# Mutating a minibinder against a LAGLIDADG endonuclease domain protein

The target is a homing endonuclease LAGLIDADG domain-containing protein from the Patescibacteria group.

Target sequence, possibly one domain of the protein: MLNKKLQQQIVQAKDIDQKARFDCKPGKLTMKNYTVYLVDLVNNDLIKRVIKQHGYPTQKMIGKKGMQAFWLLVQHQDNDINLQKQCLKRCDFEPKNVAFLTDRILLAENKKQKFGTQYMIKNNKLVIRPVVDVKNLNKRRIECDLNTVEEQTKIINKNYAKKLKK

Starting minibinder: MREEIERLIEELRRTGDPEIVEMVESARKVLDLPAYEGAEKYVLVFLQLIKNHGGKFSPRARREFRRAMEMFRRERRRR

Here is the predicted structure of the unmutated complex.
Amino acid sequence: MLNKKLQQQIVQAKDIDQKARFDCKPGKLTMKNYTVYLVDLVNNDLIKRVIKQHGYPTQKMIGKKGMQAFWLLVQHQDNDINLQKQCLKRCDFEPKNVAFLTDRILLAENKKQKFGTQYMIKNNKLVIRPVVDVKNLNKRRIECDLNTVEEQTKIINKNYAKKLKK
Amino acid sequence: MREEIERLIEELRRTGDPEIVEMVESARKVLDLPAYEGAEKYVLVFLQLIKNHGGKFSPRARREFRRAMEMFRRERRRR
């Protein structure tokens, strides 16, 4: 049965997360970046409280919209790898979201990515961070409902160039 | 604690500095998260840091913000 109240709370937290991150400019460290840290800190408590009170969320519990939002909150918990791993194991995230979270965990453990979902800034462009088995990368991406890395890199750099002009 | 937060928010809004006001409004929205207790302490310290540094992102301000965030992380590990 859908828990609408919980869904709305999680979506609200996601909107706060996204606004704080959107207000930051790429490659420019300001006090706004510390607002992001504050939001991530508070959302860590929110995630743990949700799990304690309701168990690990599922699409049945909070719907696709709620589960997308919950994934994003967990995705940004880089300082709590164990929480990320438990959610990856216990929640029914969509395959593309599983790929993103997997790469986040690998990078937090100082390992190469599996799906090439995470980027770094190099010479004012976004380039993928190191990835295992580059030859089969696109096969792994397509199996998780992702586009090819080449197509995604074009898209993300187009958006990055627009954000730089602002 | 809430009363002190409200006074500090109003003080920072009266500066009229758009960057300060935007940061204050973003931090205030954290208090709207309905599932969290204790967010007020984090918001209060964050607002005090904005005030103490006049919204400036000097090397000293960066160090103090970093120290505060690390202290919050340690406090949470004790829960």

Every structure and binding outcome here is a computed prediction, with nothing measured at the bench.

## 1. Binder Tyr42 and Arg66

If I put leucine in place of Tyr42 and glycine in place of Arg66, does binding go down? Yes, predicted binding drops sharply, so the starting design remains the running best.

Tyr42 rests on target Leu41, while Arg66 only grazes target Tyr34. The variant cannot be placed reliably on the target. Leucine may pack less well, or glycine may loosen the binder's fourth helix, but we cannot separate the two.

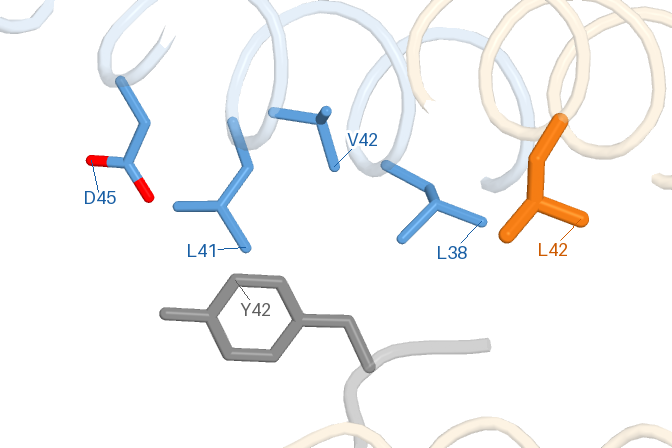
Leucine (orange) in place of Tyr42 (gray), laid onto the earlier pose beside target Leu38, Leu41, Val42 and Asp45 (blue). Dashes in these pictures mark polar contacts in a single prediction; the discussion ignores those that don't recur across predictions.

## 2. Binder Phe65

With glutamate in place of Phe65, does the binder bind more or less avidly? Apparently neither: predicted binding is about the same, and we keep phenylalanine.

The ring lies against target Met31 and Tyr34, whereas glutamate leans on target Tyr37. Contacts also shift in the loop after the binder's second helix, where Tyr36 gains a hydrogen bond to target Asn43 and binder Asp32 loses one to target Gln12. Gains and losses may cancel.

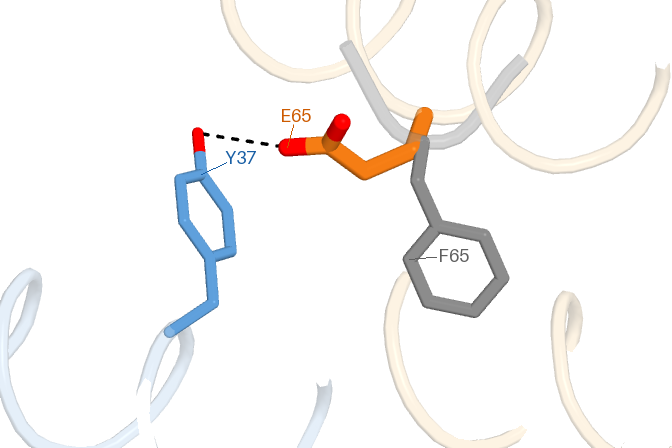
Glutamate in place of Phe65 near target Tyr37, with the old binder laid onto the new pose.

## 3. Binder Phe57

Would you expect alanine in place of Phe57 to help the binder engage? No, modelled engagement seems unaffected, and the mutation is not kept.

Phe57 reaches from a loop to target Leu29, Thr30, Met31 and Tyr34. With alanine the binder sits differently, leaving this residue just brushing target Asp45. The large side chain may therefore help determine the pose.

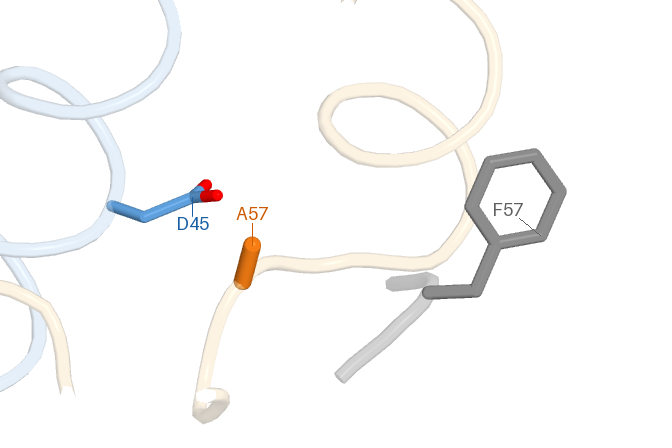
Alanine in place of Phe57 near target Asp45, with the old binder laid onto the new pose.

## 4. Binder Ser26 and Val30

How do isoleucine in place of Ser26 and methionine in place of Val30 look for binding? Very promising: predicted binding improves greatly, and this becomes the running best.

Both sit on the second helix. Serine hardly reaches the target, but isoleucine packs against its Lys19, Ala20 and Thr35. Methionine keeps valine's contact with target Val42 and extends to Ile16, Leu38 and Val39. Larger nonpolar side chains probably cover this greasy surface better, though the credit belongs to the pair.

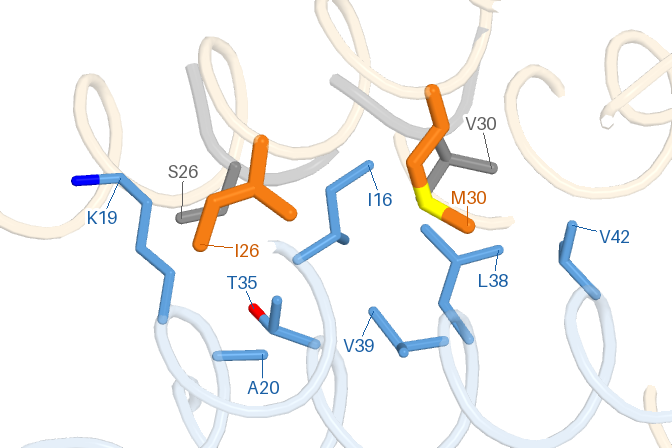
Isoleucine in place of Ser26 and methionine in place of Val30, among target Ile16, Lys19, Ala20, Thr35, Leu38, Val39 and Val42.

## 5. Binder Lys29 and Ile50

So if I introduce tyrosine in place of Lys29 and leucine in place of Ile50, does binding go down? Yes, it is predicted to drop, and neither is kept.

Tyrosine removes a positive charge near target Lys19 and settles on target Ile16, but binder Leu33 loses its contact with that same residue. Position 50 skims target Met31 either way. With other contacts both gained and lost, the cause is unclear.

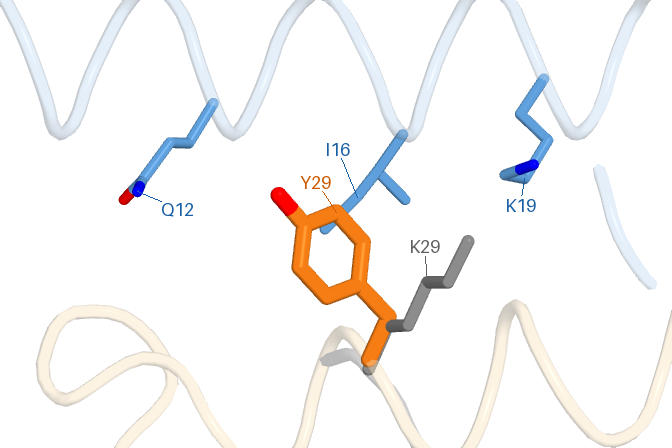
Tyrosine in place of Lys29, beside target Gln12, Ile16 and Lys19.

## 6. Binder Glu22, Ala27, Leu33 and Phe57

Take arginine in place of Glu22, leucine in place of Ala27, asparagine in place of Leu33 and methionine in place of Phe57: is binding more or less avid? More avid, the prediction says, and all four enter the running best.

Arginine trades a salt bridge with target Lys32 for hydrogen bonds to the target backbone at Lys19 and Phe22. Methionine lies on target Thr30, Met31 and Tyr34, while binder Arg62 picks up target Leu29, which the ring had covered. Leu27 scarcely meets target Leu38, and Asn33 gives up leucine's packing on target Gln12 and Ile16. No single mutation can claim the gain.

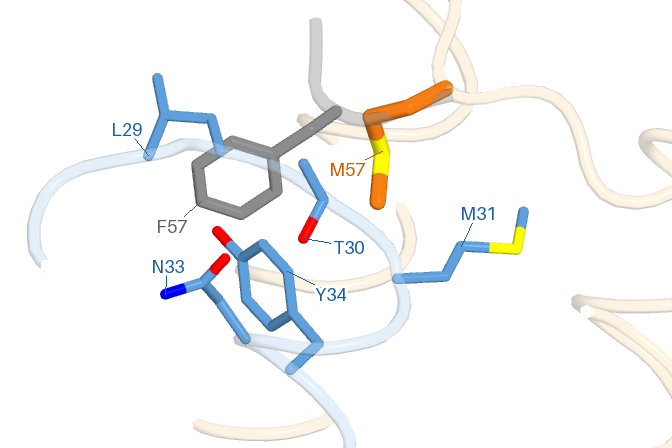
Methionine in place of Phe57, beside target Leu29, Thr30, Met31 and Tyr34.

## 7. Binder Met23

Would you expect glutamate in place of Met23 to help? Yes, it is predicted to help, and it joins the running best.

Methionine touches target Met31. Glutamate preserves that contact, lies along target Lys32 and hydrogen bonds to target Thr35. Its carbon stem can still pack while its carboxylate finds a polar partner, which plausibly explains the gain.

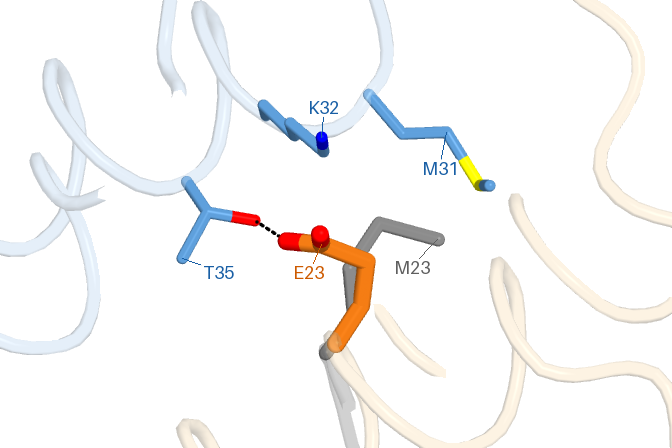
Glutamate in place of Met23, beside target Met31, Lys32 and Thr35.

## 8. Binder Phe46

How does valine in place of Phe46 look? Poor: computed binding deteriorates, so phenylalanine stays.

From the third helix, the ring spans target Tyr34 and Leu38. Valine reaches only Leu38, and binder Met69 loses touch with target Leu41. The shorter side chain seems to underfill this hydrophobic patch.

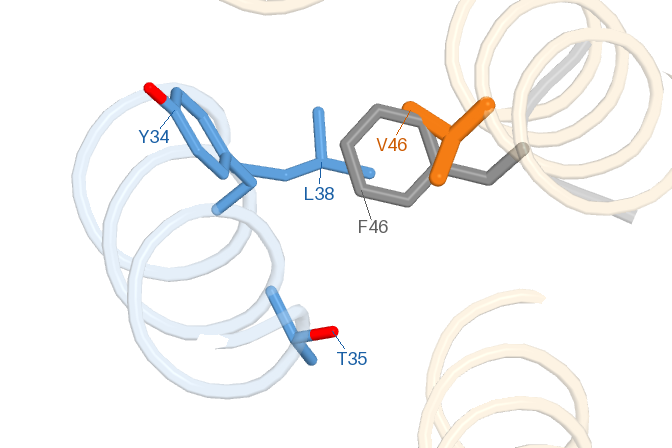
Valine in place of Phe46, beside target Tyr34, Thr35 and Leu38.

## 9. Binder Ala35 and Gly55

If I put arginine in place of Ala35 and methionine in place of Gly55, does binding fall? Yes, predicted binding falls steeply, and both are discarded.

Ala35 nestles against target Gln9 and Leu46, with a backbone hydrogen bond to target Arg49. Gly55 only brushes target Met31. The variant adopts another pose, where neither new residue holds a steady contact. Either loop may need a small residue.

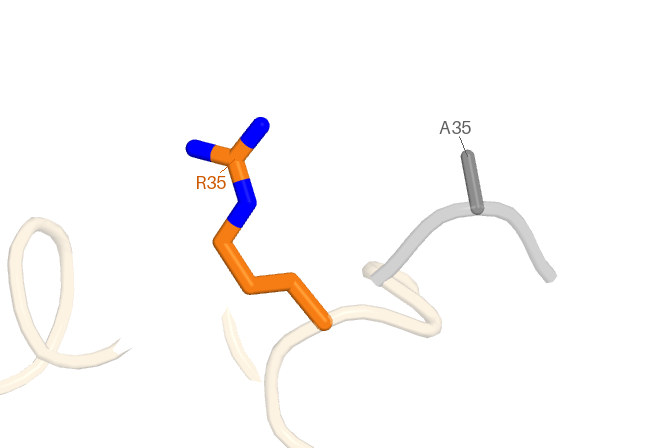
Arginine in place of Ala35, with the old binder laid onto the new pose and no target residue near enough to draw.

## 10. Binder Arg76

With serine in place of Arg76, is the target held more or less avidly? Neither, it seems: modelled binding barely moves, and arginine stays.

Serine retains contact with target Leu41 but loses the salt bridge to target Asp45. Arginine also sits near target Arg49, so repulsion may offset part of that bridge's value.

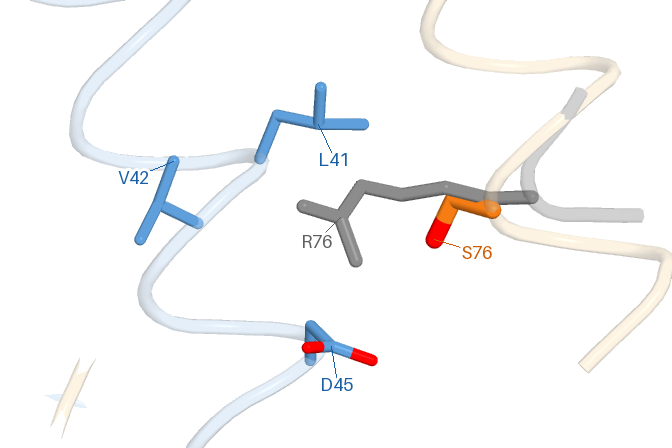
Serine in place of Arg76, beside target Leu41, Val42 and Asp45.

## 11. Binder Lys29

Should arginine in place of Lys29 help engagement? No, predicted engagement is much the same, and the running best stands.

Both side chains lie against target Ile16 and Lys19, and arginine brings its charge close to the latter. One long, positive residue appears to serve as well as the other.

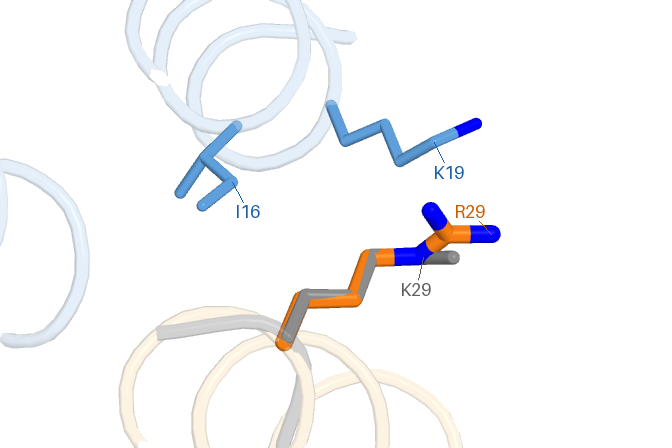
Arginine in place of Lys29, beside target Ile16 and Lys19.

## 12. Binder Tyr36, Glu37, Arg66 and Arg76

How does binding look with aspartate in place of Glu37 and lysine in place of each of Tyr36, Arg66 and Arg76? Very poor: it is predicted to deteriorate greatly, and none is kept.

Tyr36 fits among target Ala13, Ile16, Val42, Asn43 and Leu46, hydrogen bonding to Asn43. Glu37 grazes target Arg49, Arg66 rests on target Tyr34, and Arg76 pairs with target Asp45. The pose changes, and none of the replacements makes a lasting contact. A charge in tyrosine's largely nonpolar pocket is the likeliest cause, though it is never tested alone.

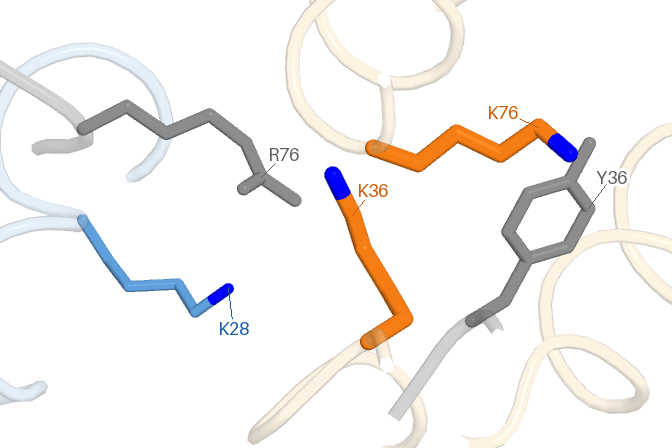
Lysine in place of Tyr36 and of Arg76, with target Lys28 drawn and the old binder laid onto the new pose.

## 13. Binder Ile26, Phe46, Gly55 and Arg73

Suppose I introduce glutamate in place of Ile26, isoleucine in place of both Phe46 and Gly55, and leucine in place of Arg73: does binding go down? Yes, by a wide margin in the prediction, so we keep the running best.

No dependable pose emerges. Glutamate puts a charge where isoleucine meets target Lys19, Ala20 and Thr35, and position 46 again loses the ring covering target Tyr34 and Leu38. Both are plausible causes. Gly55 and Arg73 hardly touch the target, though replacing them could affect the binder's own shape.

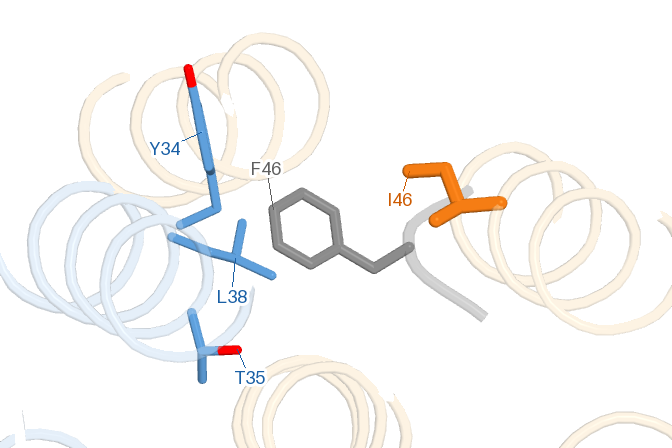
Isoleucine in place of Phe46, laid onto the earlier pose beside target Tyr34, Thr35 and Leu38.

## 14. Binder Lys29

With serine in place of Lys29, is binding more or less avid? Apparently neither: computed binding looks unchanged, and lysine stays.

Serine still touches target Ile16 but no longer reaches target Lys19. Neither length nor positive charge seems essential here.

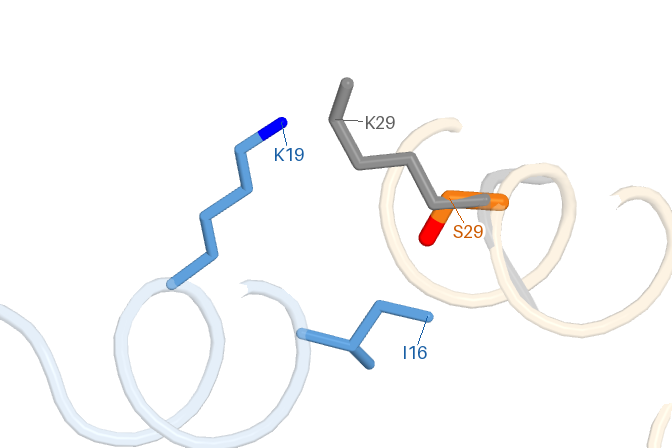
Serine in place of Lys29, beside target Ile16 and Lys19.

## 15. Binder Arg22

Would you expect tyrosine in place of Arg22 to help? No, predicted engagement holds level, and it is not adopted.

Arginine hydrogen bonds to the target backbone at Lys19, Ala20 and Phe22. Tyrosine keeps only the bond to Lys19 and packs against that residue. Meanwhile binder Glu23 gains a salt bridge with target Lys32, perhaps making up the difference.

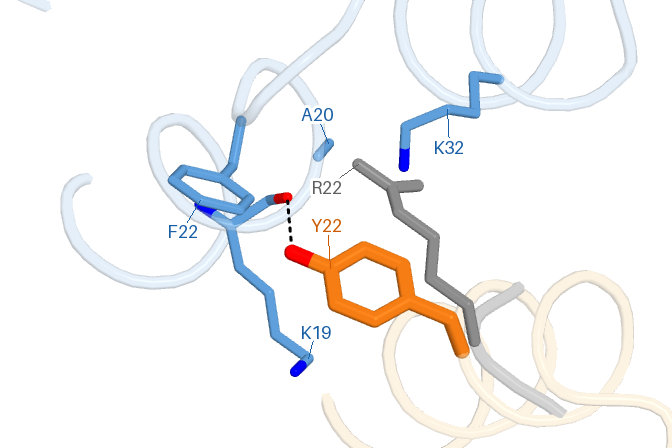
Tyrosine in place of Arg22, beside target Lys19, Ala20, Phe22 and Lys32.

## 16. Binder Arg22 and Asn33

How do phenylalanine in place of Arg22 and glutamine in place of Asn33 look? Unremarkable: modelled binding is about the same, and neither is carried forward.

The new ring gives up arginine's hydrogen bonds and rests on the target's own Phe22, while binder Glu23 again pairs with target Lys32, possibly compensating. Glutamine touches target Ile16, as asparagine does in the running best.

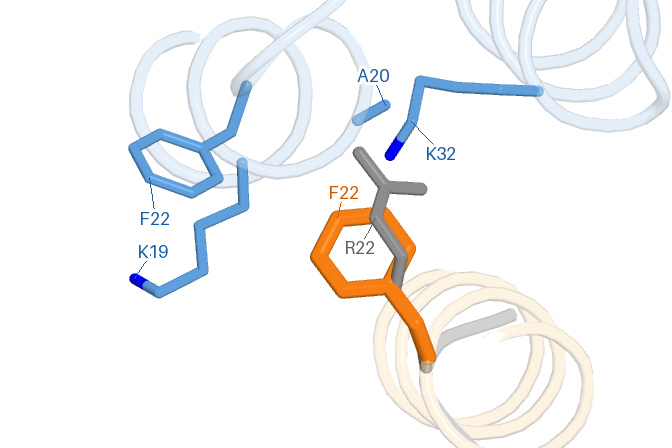
Phenylalanine in place of Arg22, beside target Lys19, Ala20, Phe22 and Lys32.

## 17. Binder Arg22, Met30, Phe72 and Arg76

If I put alanine in place of Arg22, leucine in place of both Met30 and Phe72, and isoleucine in place of Arg76, does binding drop? No, it is predicted to hold steady, and the running best is unchanged.

Alanine loses the backbone hydrogen bonds, and binder Glu23 once more bridges to target Lys32. Leu30 keeps target Leu38 and Val39, exchanging Val42 for Ile16. Leu72 only skims target Leu38, where the ring had packed, and Ile76 stays against target Leu41 and Asp45. Enough nonpolar packing apparently survives.

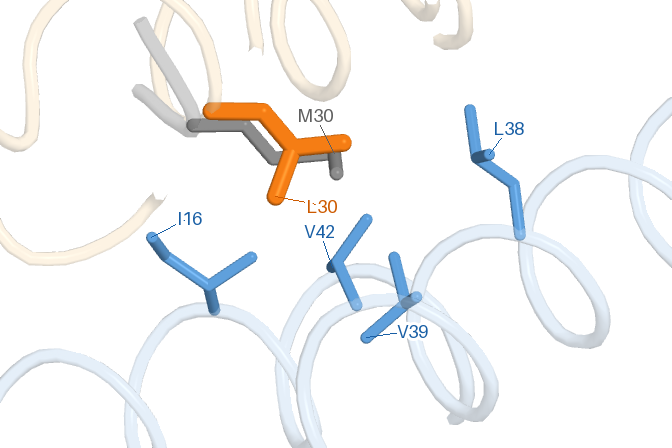
Leucine in place of Met30, beside target Ile16, Leu38, Val39 and Val42.

## 18. Binder Arg76

With only isoleucine in place of Arg76, is binding more or less avid? Neither, according to the prediction, so arginine remains.

Isoleucine preserves the packing against target Leu41 and Asp45, shedding both the salt bridge and the like charge near target Arg49. As with serine, the bridge looks dispensable.

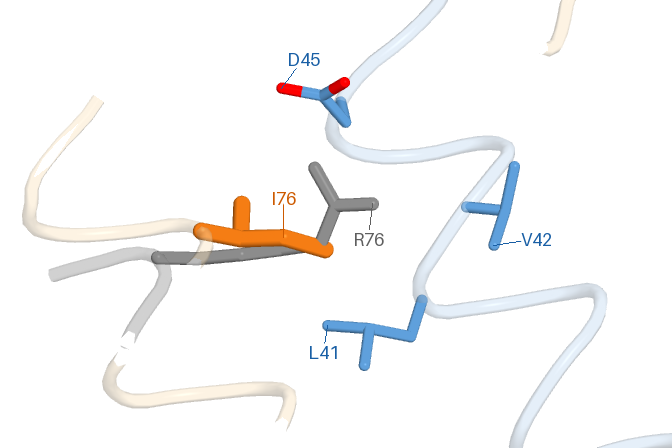
Isoleucine in place of Arg76, beside target Leu41, Val42 and Asp45.

## What does this target want from a binder?

The overall best is variant 7, which includes the mutations of variants 4 and 6. Its interface is confidently modelled, and it is predicted to bind far better than the starting design.

Its sequence: MREEIERLIEELRRTGDPEIVREVEILRKMLDNPAYEGAEKYVLVFLQLIKNHGGKMSPRARREFRRAMEMFRRERRRR

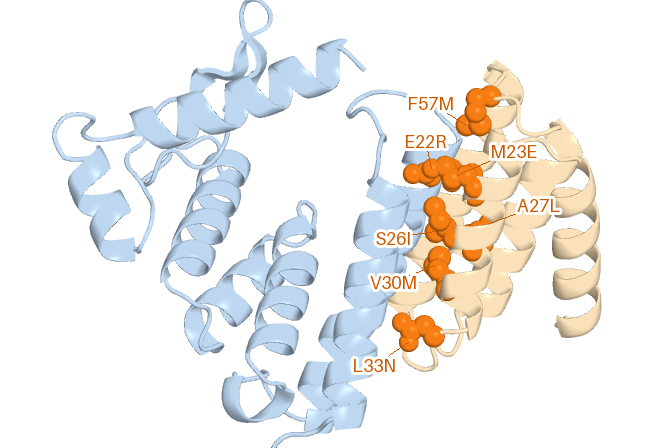
The whole final complex, with the target pale blue, the binder pale orange and side chains that differ from the start as orange spheres.

The predictions favor nonpolar coverage of the target's helical surface, from Tyr34 through Leu38 and Val42 to Leu46, and across to Ile16 and Ala20. On the binder, that means sizeable hydrophobic residues at 26 and 30, such as the isoleucine and methionine that arrive together, and a ring at 46. Binder Ala35 and Tyr36 appear to anchor one end, while a large residue at 57 covers target Thr30, Met31 and Tyr34 at the other.

Among polar contacts, they favor glutamate at binder position 23, within reach of target Thr35. Binder positions 22 and 76 accept varied side chains, and 29 accepts lysine, arginine or serine.

They disfavor shrinking binder Phe46 to valine, and pairing tyrosine at 29 with leucine at 50. On the less certain evidence of combined mutations, they also argue against charge at binder positions 26 or 36, bulk at 35 or 55, and leucine at 42 together with glycine at 66.